# A nanobody against the helical face of a DNA methyltransferase

The surface covered by this nanobody is built mostly from helices, with exposed aromatic side chains, a small hydrophobic patch and arginines around the edges. It belongs to a DNA methyltransferase, or possibly one domain of it, from the Terrabacteria group of bacteria.

Target: MDRALAARMLEVVQDIPPGRVATYGDVAARAGSASPRFAGWVLAHLSDETTPWHRVIRADGRLVAALREEQSRRLRTEGVPVDDGRVDLAHYRLRE

Starting nanobody: QVQLQESGGGLVQPGGSLRLSCAASGRTFSDDSMSWFRQAPGKEREFVATAFWDDDMRFYADSVQGRFTVSRDNAKNTVYLQMNSLKPEDTAVYYCAIVIFHLGLDGAGYWGQGTQVTVSS

Predicted starting complex, target first:
């Protein structure tokens, strides 16, 4: 397992400000990886209670189905609307 | 209603091999992964290996890298852990799990009952 890459991915996630979202591909790219699959694995296996995992969503704007209610609640508290399990990436995606 | 069933554990001498199986039922797993964990007496559960259902990417803990190989048979909804060059330190209950994205914080997912692997001289 590439521990250095995993740590960079977690740092990228920690740096997403409240009120913004990133895709798994965004997390990977900012950490220097072409693997959104590994970014998803890192969040599933290496996140802790301080990790703002709720700010990471699918490329099509959908939330994770199994966590949709809790993810929606956290995003709405931060001012990010969620409509039918989807975030408007054009307005809320983390900018360069 | 997801069910995971491990099999293939047992007693083996150091240097030996075992192959564990984890059969999954109850849903389609096209975007999910299957992970192996283990827990030795008095220790916390630790990650061993991950296989993905729709991709050949694999992840391994450093302690098993080069000795263990994870593979899958999608037609049988089954993931395998081939364990070679076994050491006494590999003695543990081995669990398979479907870890749902973002549920690692809560320990959430689907877990099997576990299968005992004992490596003793």
């Amino acid at each position: 397992m590439d521990r250095a890459l995993a740590a960079r991915m977690l740092e990228v996630v920690q740096d997403i400000p409240p009120g913004r979202v990133a895709t798994y591909g965004d997390v990977a790219a900012r950490a220097g990886s072409a693997s959104p699959r590994f970014a998803g694995w890192v969040l599933a296996h290496l996140s802790d209670e301080t990790t703002p995992w709720h700010r990471v969503i699918r490329a099509d704007g959908r939330l994770v189905a199994a966590l949709r209610e809790e993810q929606s609640r956290r995003l709405r508290t931060e001012g990010v609307p969620v409509d039918d399990g989807r975030v408007d990436l054009a307005h809320y995606r983390l900018r360069e | 209603q997801v069910q995971l069933q491990e099999s293939g554990g047992g007693l083996v001498q150091p240097g030996g091999s075992l192959r564990l199986s984890c059969a999954a039922s109850g849903r389609t797993f096209s975007d999910d992964s299957m992970s192996w964990f283990r827990q030795a007496p008095g220790k916390e559960r630790e990650f061993v290996a991950t296989a993905f259902w729709d991709d050949d990417m694999r992840f391994y803990a450093d302690s098993v890298q080069g000795r263990f190989t994870v593979s899958r048979d999608n037609a049988k909804n089954t993931v395998y852990l081939q364990m070679n060059s076994l050491k006494p330190e590999d003695t543990a209950v081995y669990y398979c799990a479907i870890v749902i994205f973002h549920l690692g914080l809560d320990g959430a997912g689907y877990w099997g009952q576990g299968t005992q692997v004992t490596v003793s001289s």

All structures and binding outcomes here were computed, and none has been measured. Residues are numbered sequentially along each chain, without an antibody numbering scheme. Each trial changed the nanobody and was compared with the incumbent, the best design up to that point.

In the starting model, the binder's Phe47, Thr50, Phe52 and Phe59 surrounded target Trp41, while its Ser35 hydrogen-bonded to target His45. Binder Asp54 and Asp55 formed salt bridges with target Arg37, and CDR3 reached across target Ala44, Val64 and Ala66.

## CDR3 and the hydrophobic patch

Trial 1 combined D55Y in CDR2 with F101A and L103S in CDR3, and predicted affinity decreased sharply. Binder Asp55 had paired with target Arg37, Phe101 had rested on target Val64, and Leu103 had grazed target Leu67. The variant could not be placed reliably. Losing a charge and hydrophobic bulk together may explain this, and the starting design remained the incumbent.

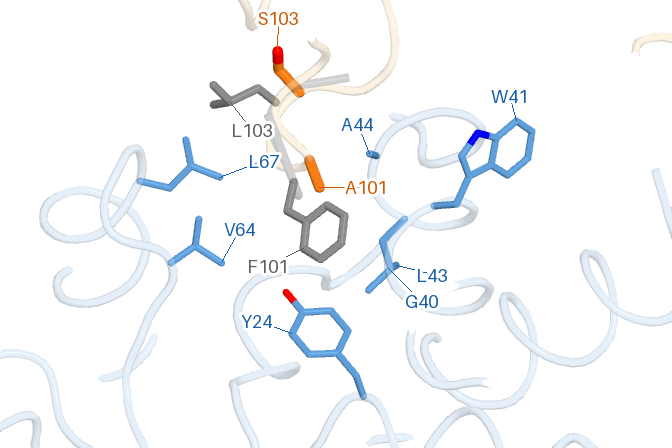
F101A and L103S overlaid on the earlier pose near target Ala44, Val64 and Leu67, with old side chains gray, new ones orange and target residues blue. The close-ups each come from a single predicted structure, whose polar contacts are dashed; the text counts only contacts that most of the models share.

Trial 2 made the single CDR3 change H102K, which the calculation strongly disfavored. The histidine had only brushed target Leu43 and Ala44, yet the lysine variant had no dependable pose. Such light contacts do not explain so large a drop.

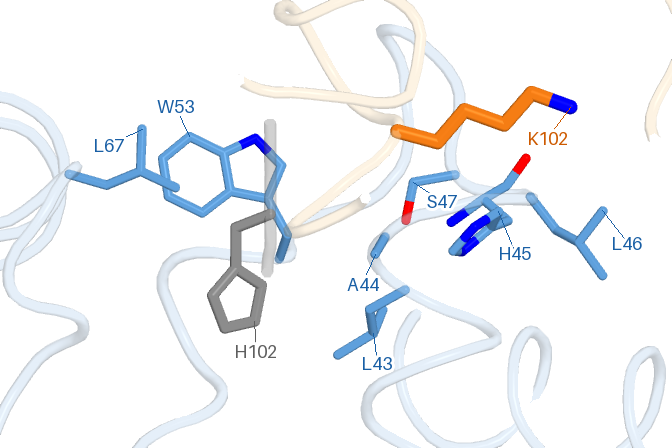
H102K overlaid on the earlier pose beside target Leu43, Ala44 and His45.

In trial 3, S35T, F52R and L103Y changed all three CDRs, with a large negative predicted effect. The binder's Ser35 had bonded to target His45, and its Phe52 had lain against target Arg37 and Trp41. No trustworthy complex emerged. An arginine at binder position 52 might repel target Arg37, but the other changes could also be responsible.

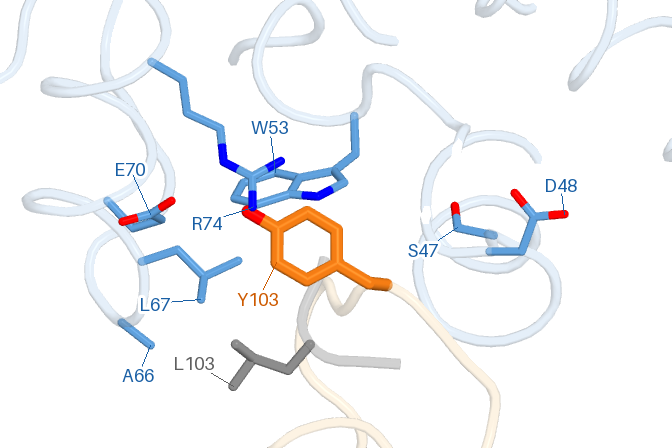
L103Y overlaid on the earlier pose near target Trp53, Leu67 and Glu70.

## CDR2 and the Trp41 helix

Trial 4 brought together M57E, F59V and I100F, and predicted affinity increased. Where binder Met57 had leaned on target Arg37, glutamate hydrogen-bonded to the target's Ser35. The smaller Val59 kept its hold on target Phe38 and Trp41 and added Met1, whose backbone also gained a hydrogen bond from binder Asp62. In CDR3, Phe100 extended the contact with target Ala66 to Leu67. Better packing and new polar contacts may both have helped, and all three changes entered the incumbent.

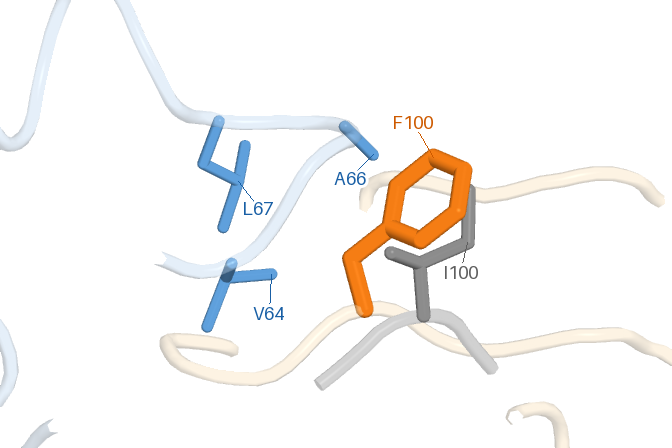
I100F beside target Val64, Ala66 and Leu67.

The calculation strongly disfavored trial 5, which made F52D, E57N and V59W in CDR2. These replaced the binder side chains touching target Arg37, Ser35, Met1, Phe38 and Trp41, and no reliable pose remained. Aspartate offers little hydrophobic surface to an indole ring, while tryptophan may have been too bulky for the valine's place.

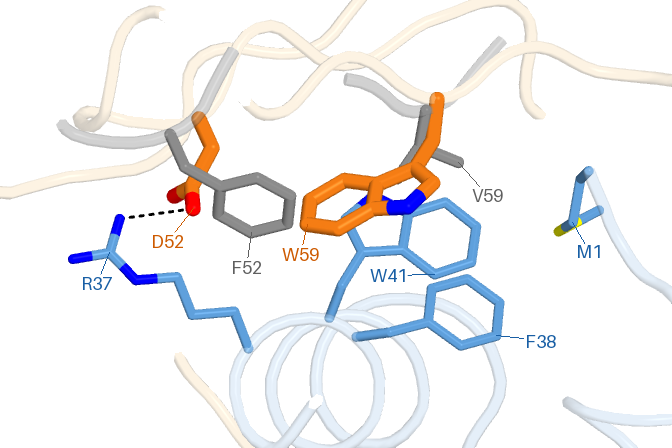
V59W and F52D with target Met1, Arg37, Phe38 and Trp41.

Trial 6 tested T50F, F52G and F100W, and predicted affinity fell steeply. Binder Thr50 had both packed against and hydrogen-bonded to target Trp41. Phenylalanine cannot make that bond, and glycine removed the neighboring ring altogether. Tryptophan also added bulk at the target's Ala66 and Leu67. With the pose uncertain, these remain possible causes only.

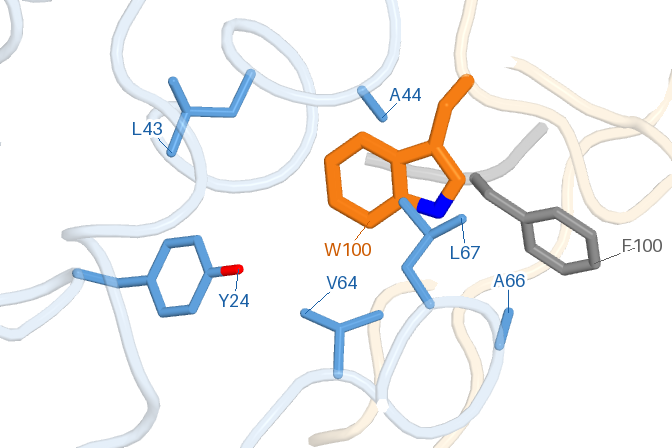
F100W near target Val64, Ala66 and Leu67.

## Position 101 and the CDR1 contacts

Trial 7 changed one CDR3 residue, F101R, and the predicted effect was negative. The phenylalanine had sat against target Tyr24 and Val64. Arginine lost that packing and made a backbone-to-backbone hydrogen bond with target Ala44, a bond that needs no particular side chain. This suggests that a charged group was a poor replacement for hydrophobic contact here.

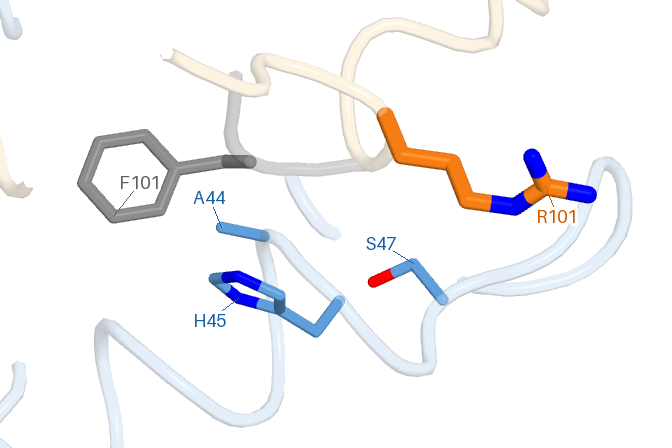
F101R near target Ala44, His45 and Ser47, with the old binder overlaid on the new pose.

For trial 8, D31Q, E57R and F101W produced a large decrease in predicted affinity. Binder Asp31 in CDR1 had formed a salt bridge with target Arg58, and Glu57 had bonded to target Ser35. The variant had no credible pose. Removing acids and adding a base may have suited this arginine-bearing surface poorly, though the larger ring at binder position 101 could also have mattered.

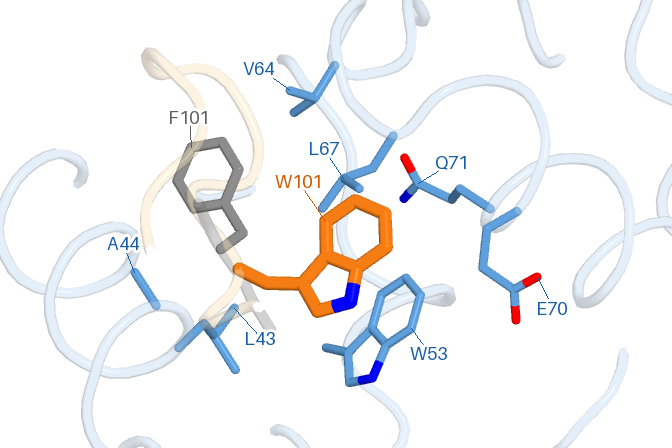
F101W among target Trp53, Val64 and Leu67.

Trial 9 made S35L alone, in CDR1, and was heavily disfavored by the calculation. The serine's hydrogen bond to target His45 is unavailable to leucine, and the binder could no longer be placed with confidence. The lost hydroxyl, the extra bulk or both may have been responsible.

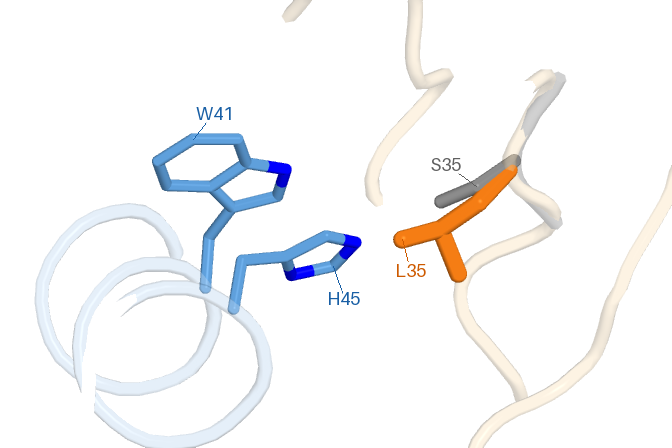
S35L overlaid on the earlier pose beside target Trp41 and His45.

## CDR3 around Trp53 and Leu67

In trial 10, the CDR3 changes F100V, G104D and L105V lowered predicted affinity. Binder Val100 still touched target Ala66 and Leu67. Positions that had lacked steady partners gained them: Asp104 paired with target Arg74, and Val105 met target Trp53 and Leu67. The added contacts do not explain the decrease, although shrinking the ring or losing glycine's flexibility might.

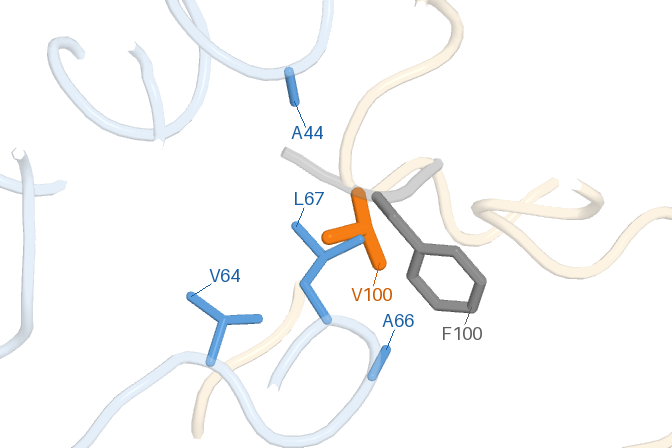
F100V with target Val64, Ala66 and Leu67.

Trial 11 introduced F101L by itself, and the calculation favored it. The binder side chain exchanged target Tyr24 and Val64 for Trp53 and Leu67. Elsewhere, binder Phe37 gained contact with target His45, and Leu103 with target Ser47. Leucine is hydrophobic but smaller than phenylalanine, which may have let the loop settle more closely. F101L was carried forward.

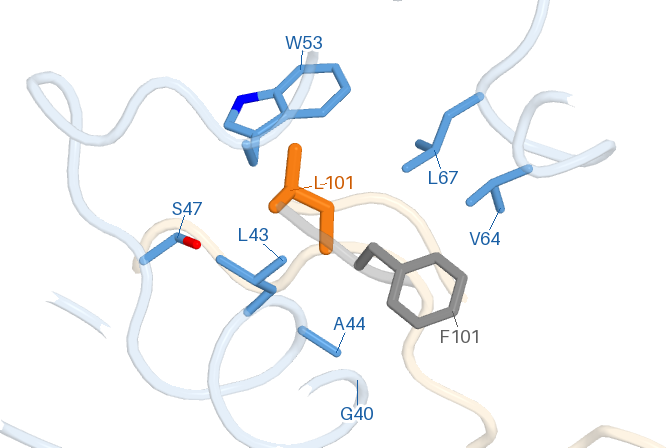
F101L near target Trp53, Val64 and Leu67.

Trial 12 combined D31S, V59I and L101K, with a negative predicted effect. Binder Ser31 lost the salt bridge to target Arg58, while Ile59 kept the valine's partners. Lys101 retained target Trp53 and paired with Glu70, but gave up Leu67 and approached the like-charged Arg74. Binder Asp32 gained a bridge to target Arg37, while Val99 and Leu103 lost packing. The new charge pairs apparently did not cover these costs.

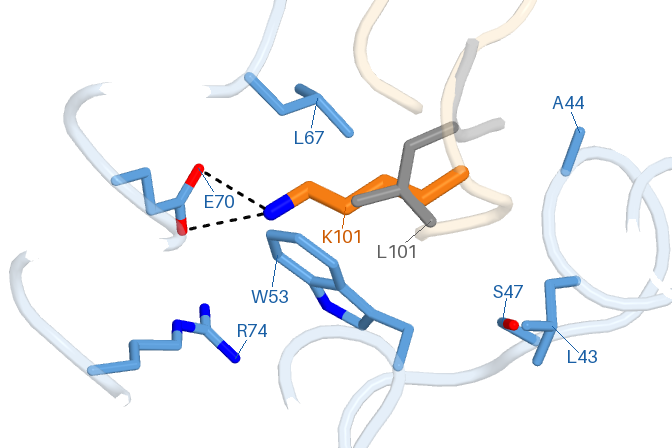
L101K with target Trp53, Leu67, Glu70 and Arg74.

Predicted affinity decreased in trial 13, which made S30N, V59L and L103V. Binder position 30 had no steady partner before or after. Leu59 kept target Phe38 and Trp41 but lost Met1, whereas Val103 added target Glu49 to Ser47 and Asp48. The bridge from binder Asp31 to target Arg58 also disappeared, so the losses may have outweighed the extra loop contact.

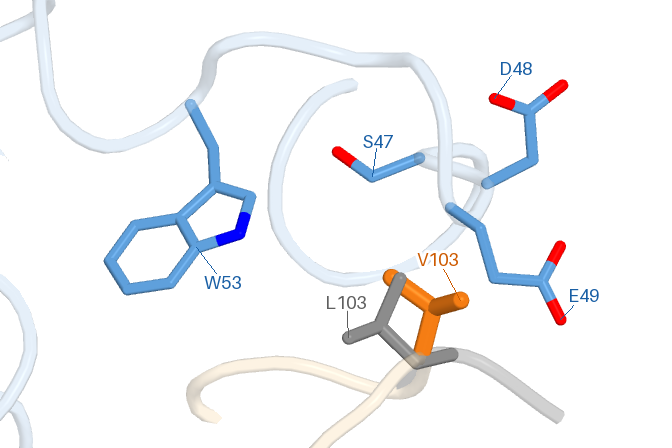
L103V beside target Ser47, Asp48 and Glu49.

## Around His45 and Ala44

Trial 14 applied S35N, V59I and F100H, and the predicted effect was strongly negative. Binder Asn35 still hydrogen-bonded to target His45, and Ile59 preserved its neighbors. The more polar His100 kept target Ala66 but lost Leu67. Binder His102 also lost its backbone bond to target Ala44, and Leu103 left target Asp48. A less well seated CDR3 is one plausible cause; keeping the His45 bond was not enough.

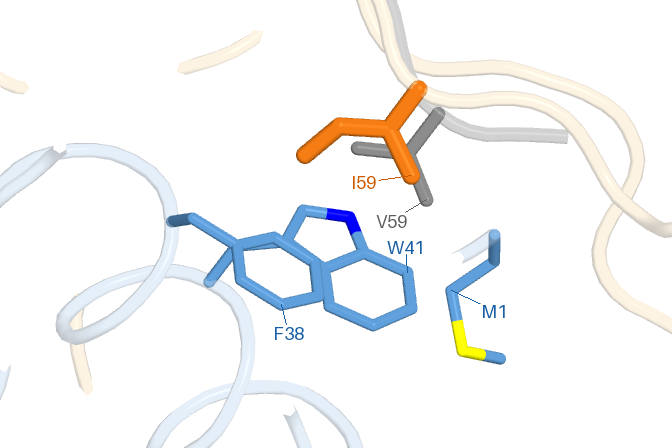
V59I against target Met1, Phe38 and Trp41.

Trial 15 repeated H102K on the current incumbent, and predicted affinity was essentially unchanged. Lysine kept the backbone bond to target Ala44. Binder Leu103 gained target Glu49, while Phe37 lost target His45. The contrast with trial 2 suggests that the effect of a change depends on its surroundings, here a remodelled CDR2 and CDR3. The incumbent kept its histidine.

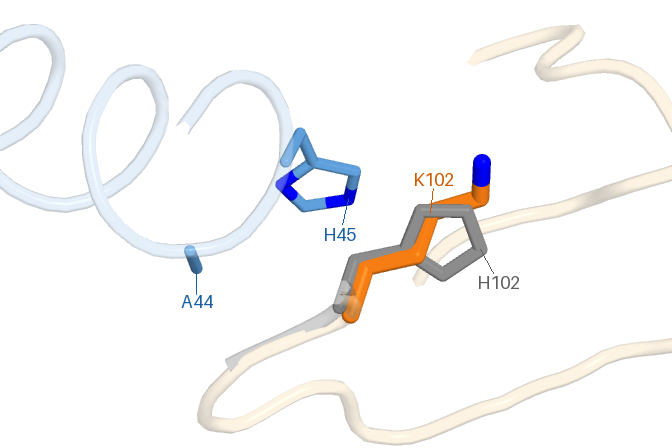
H102K beside target Ala44 and His45.

With S35Q, D55I and F100S, trial 16 was strongly disfavored by the calculation. Binder Asp55 had by then only grazed target Arg37, but Ser35 still bonded to target His45 and Phe100 covered target Ala66 and Leu67. No convincing pose was found. Glutamine may have crowded the histidine, and serine would leave the hydrophobic patch largely uncovered.

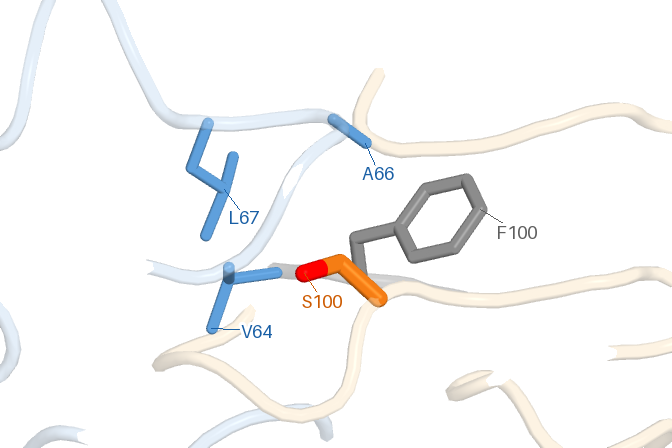
F100S overlaid on the earlier pose near target Val64, Ala66 and Leu67.

Trial 17 joined H102K with G107Y and A108L in CDR3, and the predicted effect was positive. Binder Tyr107 packed against target His45, where glycine had made no steady contact. Lys102 kept its backbone bond to target Ala44 and, along with Val99, also reached His45. Leu108 only skimmed target Leu67, as alanine had, and Leu103 left target Ser47 and Asp48. Since H102K alone had been neutral, the gain probably required one or both of the other changes, perhaps through fuller enclosure of His45. All three entered the incumbent.

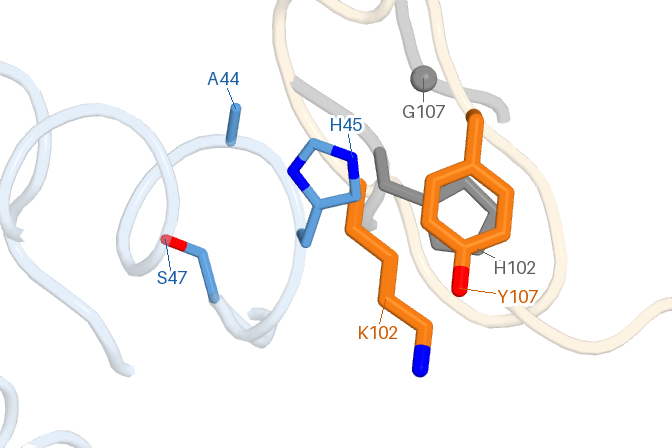
H102K and G107Y around target Ala44, His45 and Ser47.

## The arginines and their neighbors

Trial 18 made D31T, F52H and K102L, and predicted affinity dropped greatly. Binder Thr31 lost the bridge to target Arg58 and merely brushed Arg37. His52 kept target Arg37 but lost Trp41, while Leu102 kept the backbone bond but lost target His45. Binder Val99 and Asp55 also lost packing, although Glu57 and Leu103 gained some. Thinner coverage of the target's central aromatic residues may explain the drop.

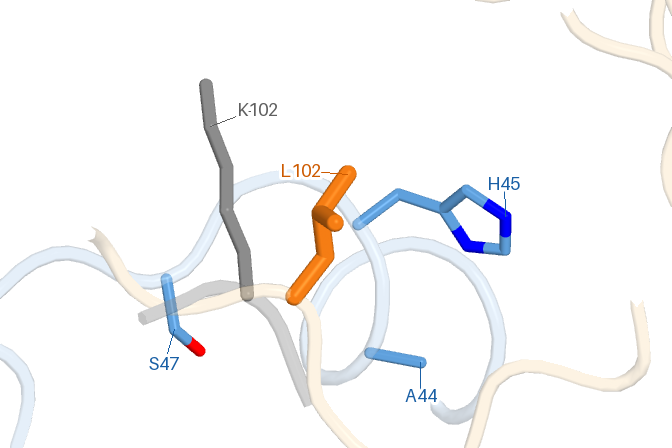
K102L beside target Ala44, His45 and Ser47.

The calculation disfavored trial 19, comprising D31T, F100I and L108V. Binder Ile100 still met target Ala66 and Leu67, and Val108 lost only a glancing contact with Leu67. However, Thr31 had no steady partner in place of target Arg58, and binder Asp54 lost its bridge to target Arg37. Weaker charge pairing is a plausible cause, though the smaller CDR3 side chains may have contributed.

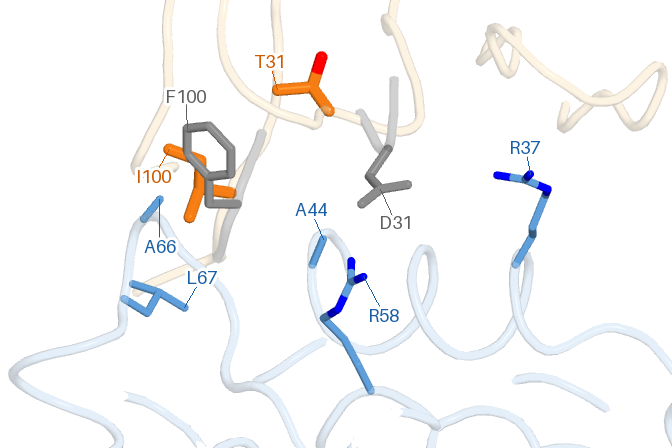
F100I and D31T with target Arg37, Arg58, Ala66 and Leu67.

## What this surface asks of a binder

The best design came from trial 17 and carried M57E, F59V, I100F, F101L, H102K, G107Y and A108L. Its predicted affinity was far above that of the starting nanobody, and its interface was modelled with confidence.

Final nanobody: QVQLQESGGGLVQPGGSLRLSCAASGRTFSDDSMSWFRQAPGKEREFVATAFWDDDERVYADSVQGRFTVSRDNAKNTVYLQMNSLKPEDTAVYYCAIVFLKLGLDYLGYWGQGTQVTVSS

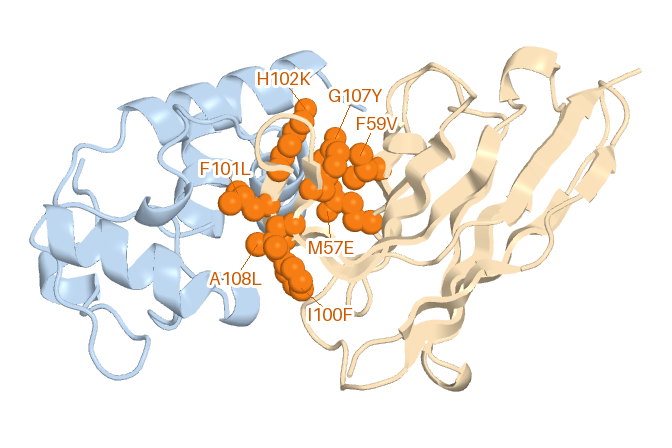
The whole final complex, with the target pale blue, the binder pale orange and side chains that differ from the start shown as orange spheres.

The predictions favor surrounding target Trp41 and His45. At Trp41, that means the binder's aromatic Phe47 and Phe52, hydrogen-bonding Thr50 and compact Val59. At His45, it means a small, polar Ser35, with packing from Val99, Lys102 and Tyr107. Every variant that replaced binder Ser35 or Phe52 was strongly disfavored, though only S35L was tested alone.

On the target's hydrophobic patch, the predictions favor binder Phe100 over Ala66 and Leu67, and a medium-sized hydrophobic Leu101 against Trp53 and Leu67. F101L was the only gain traced to a single change. Around the edge, they favor acidic binder residues: Asp31 for target Arg58, Asp54 for Arg37, Asp62 for Arg3 and Glu57 for the target's Ser35.

The calculations argue against bulk at binder position 35 and positive charge at 101. More tentatively, because those changes came in groups, they discourage removing the rings at 52 and 100 or the acid at 31. A new salt bridge at the margin did not rescue variants that also disturbed the established contacts.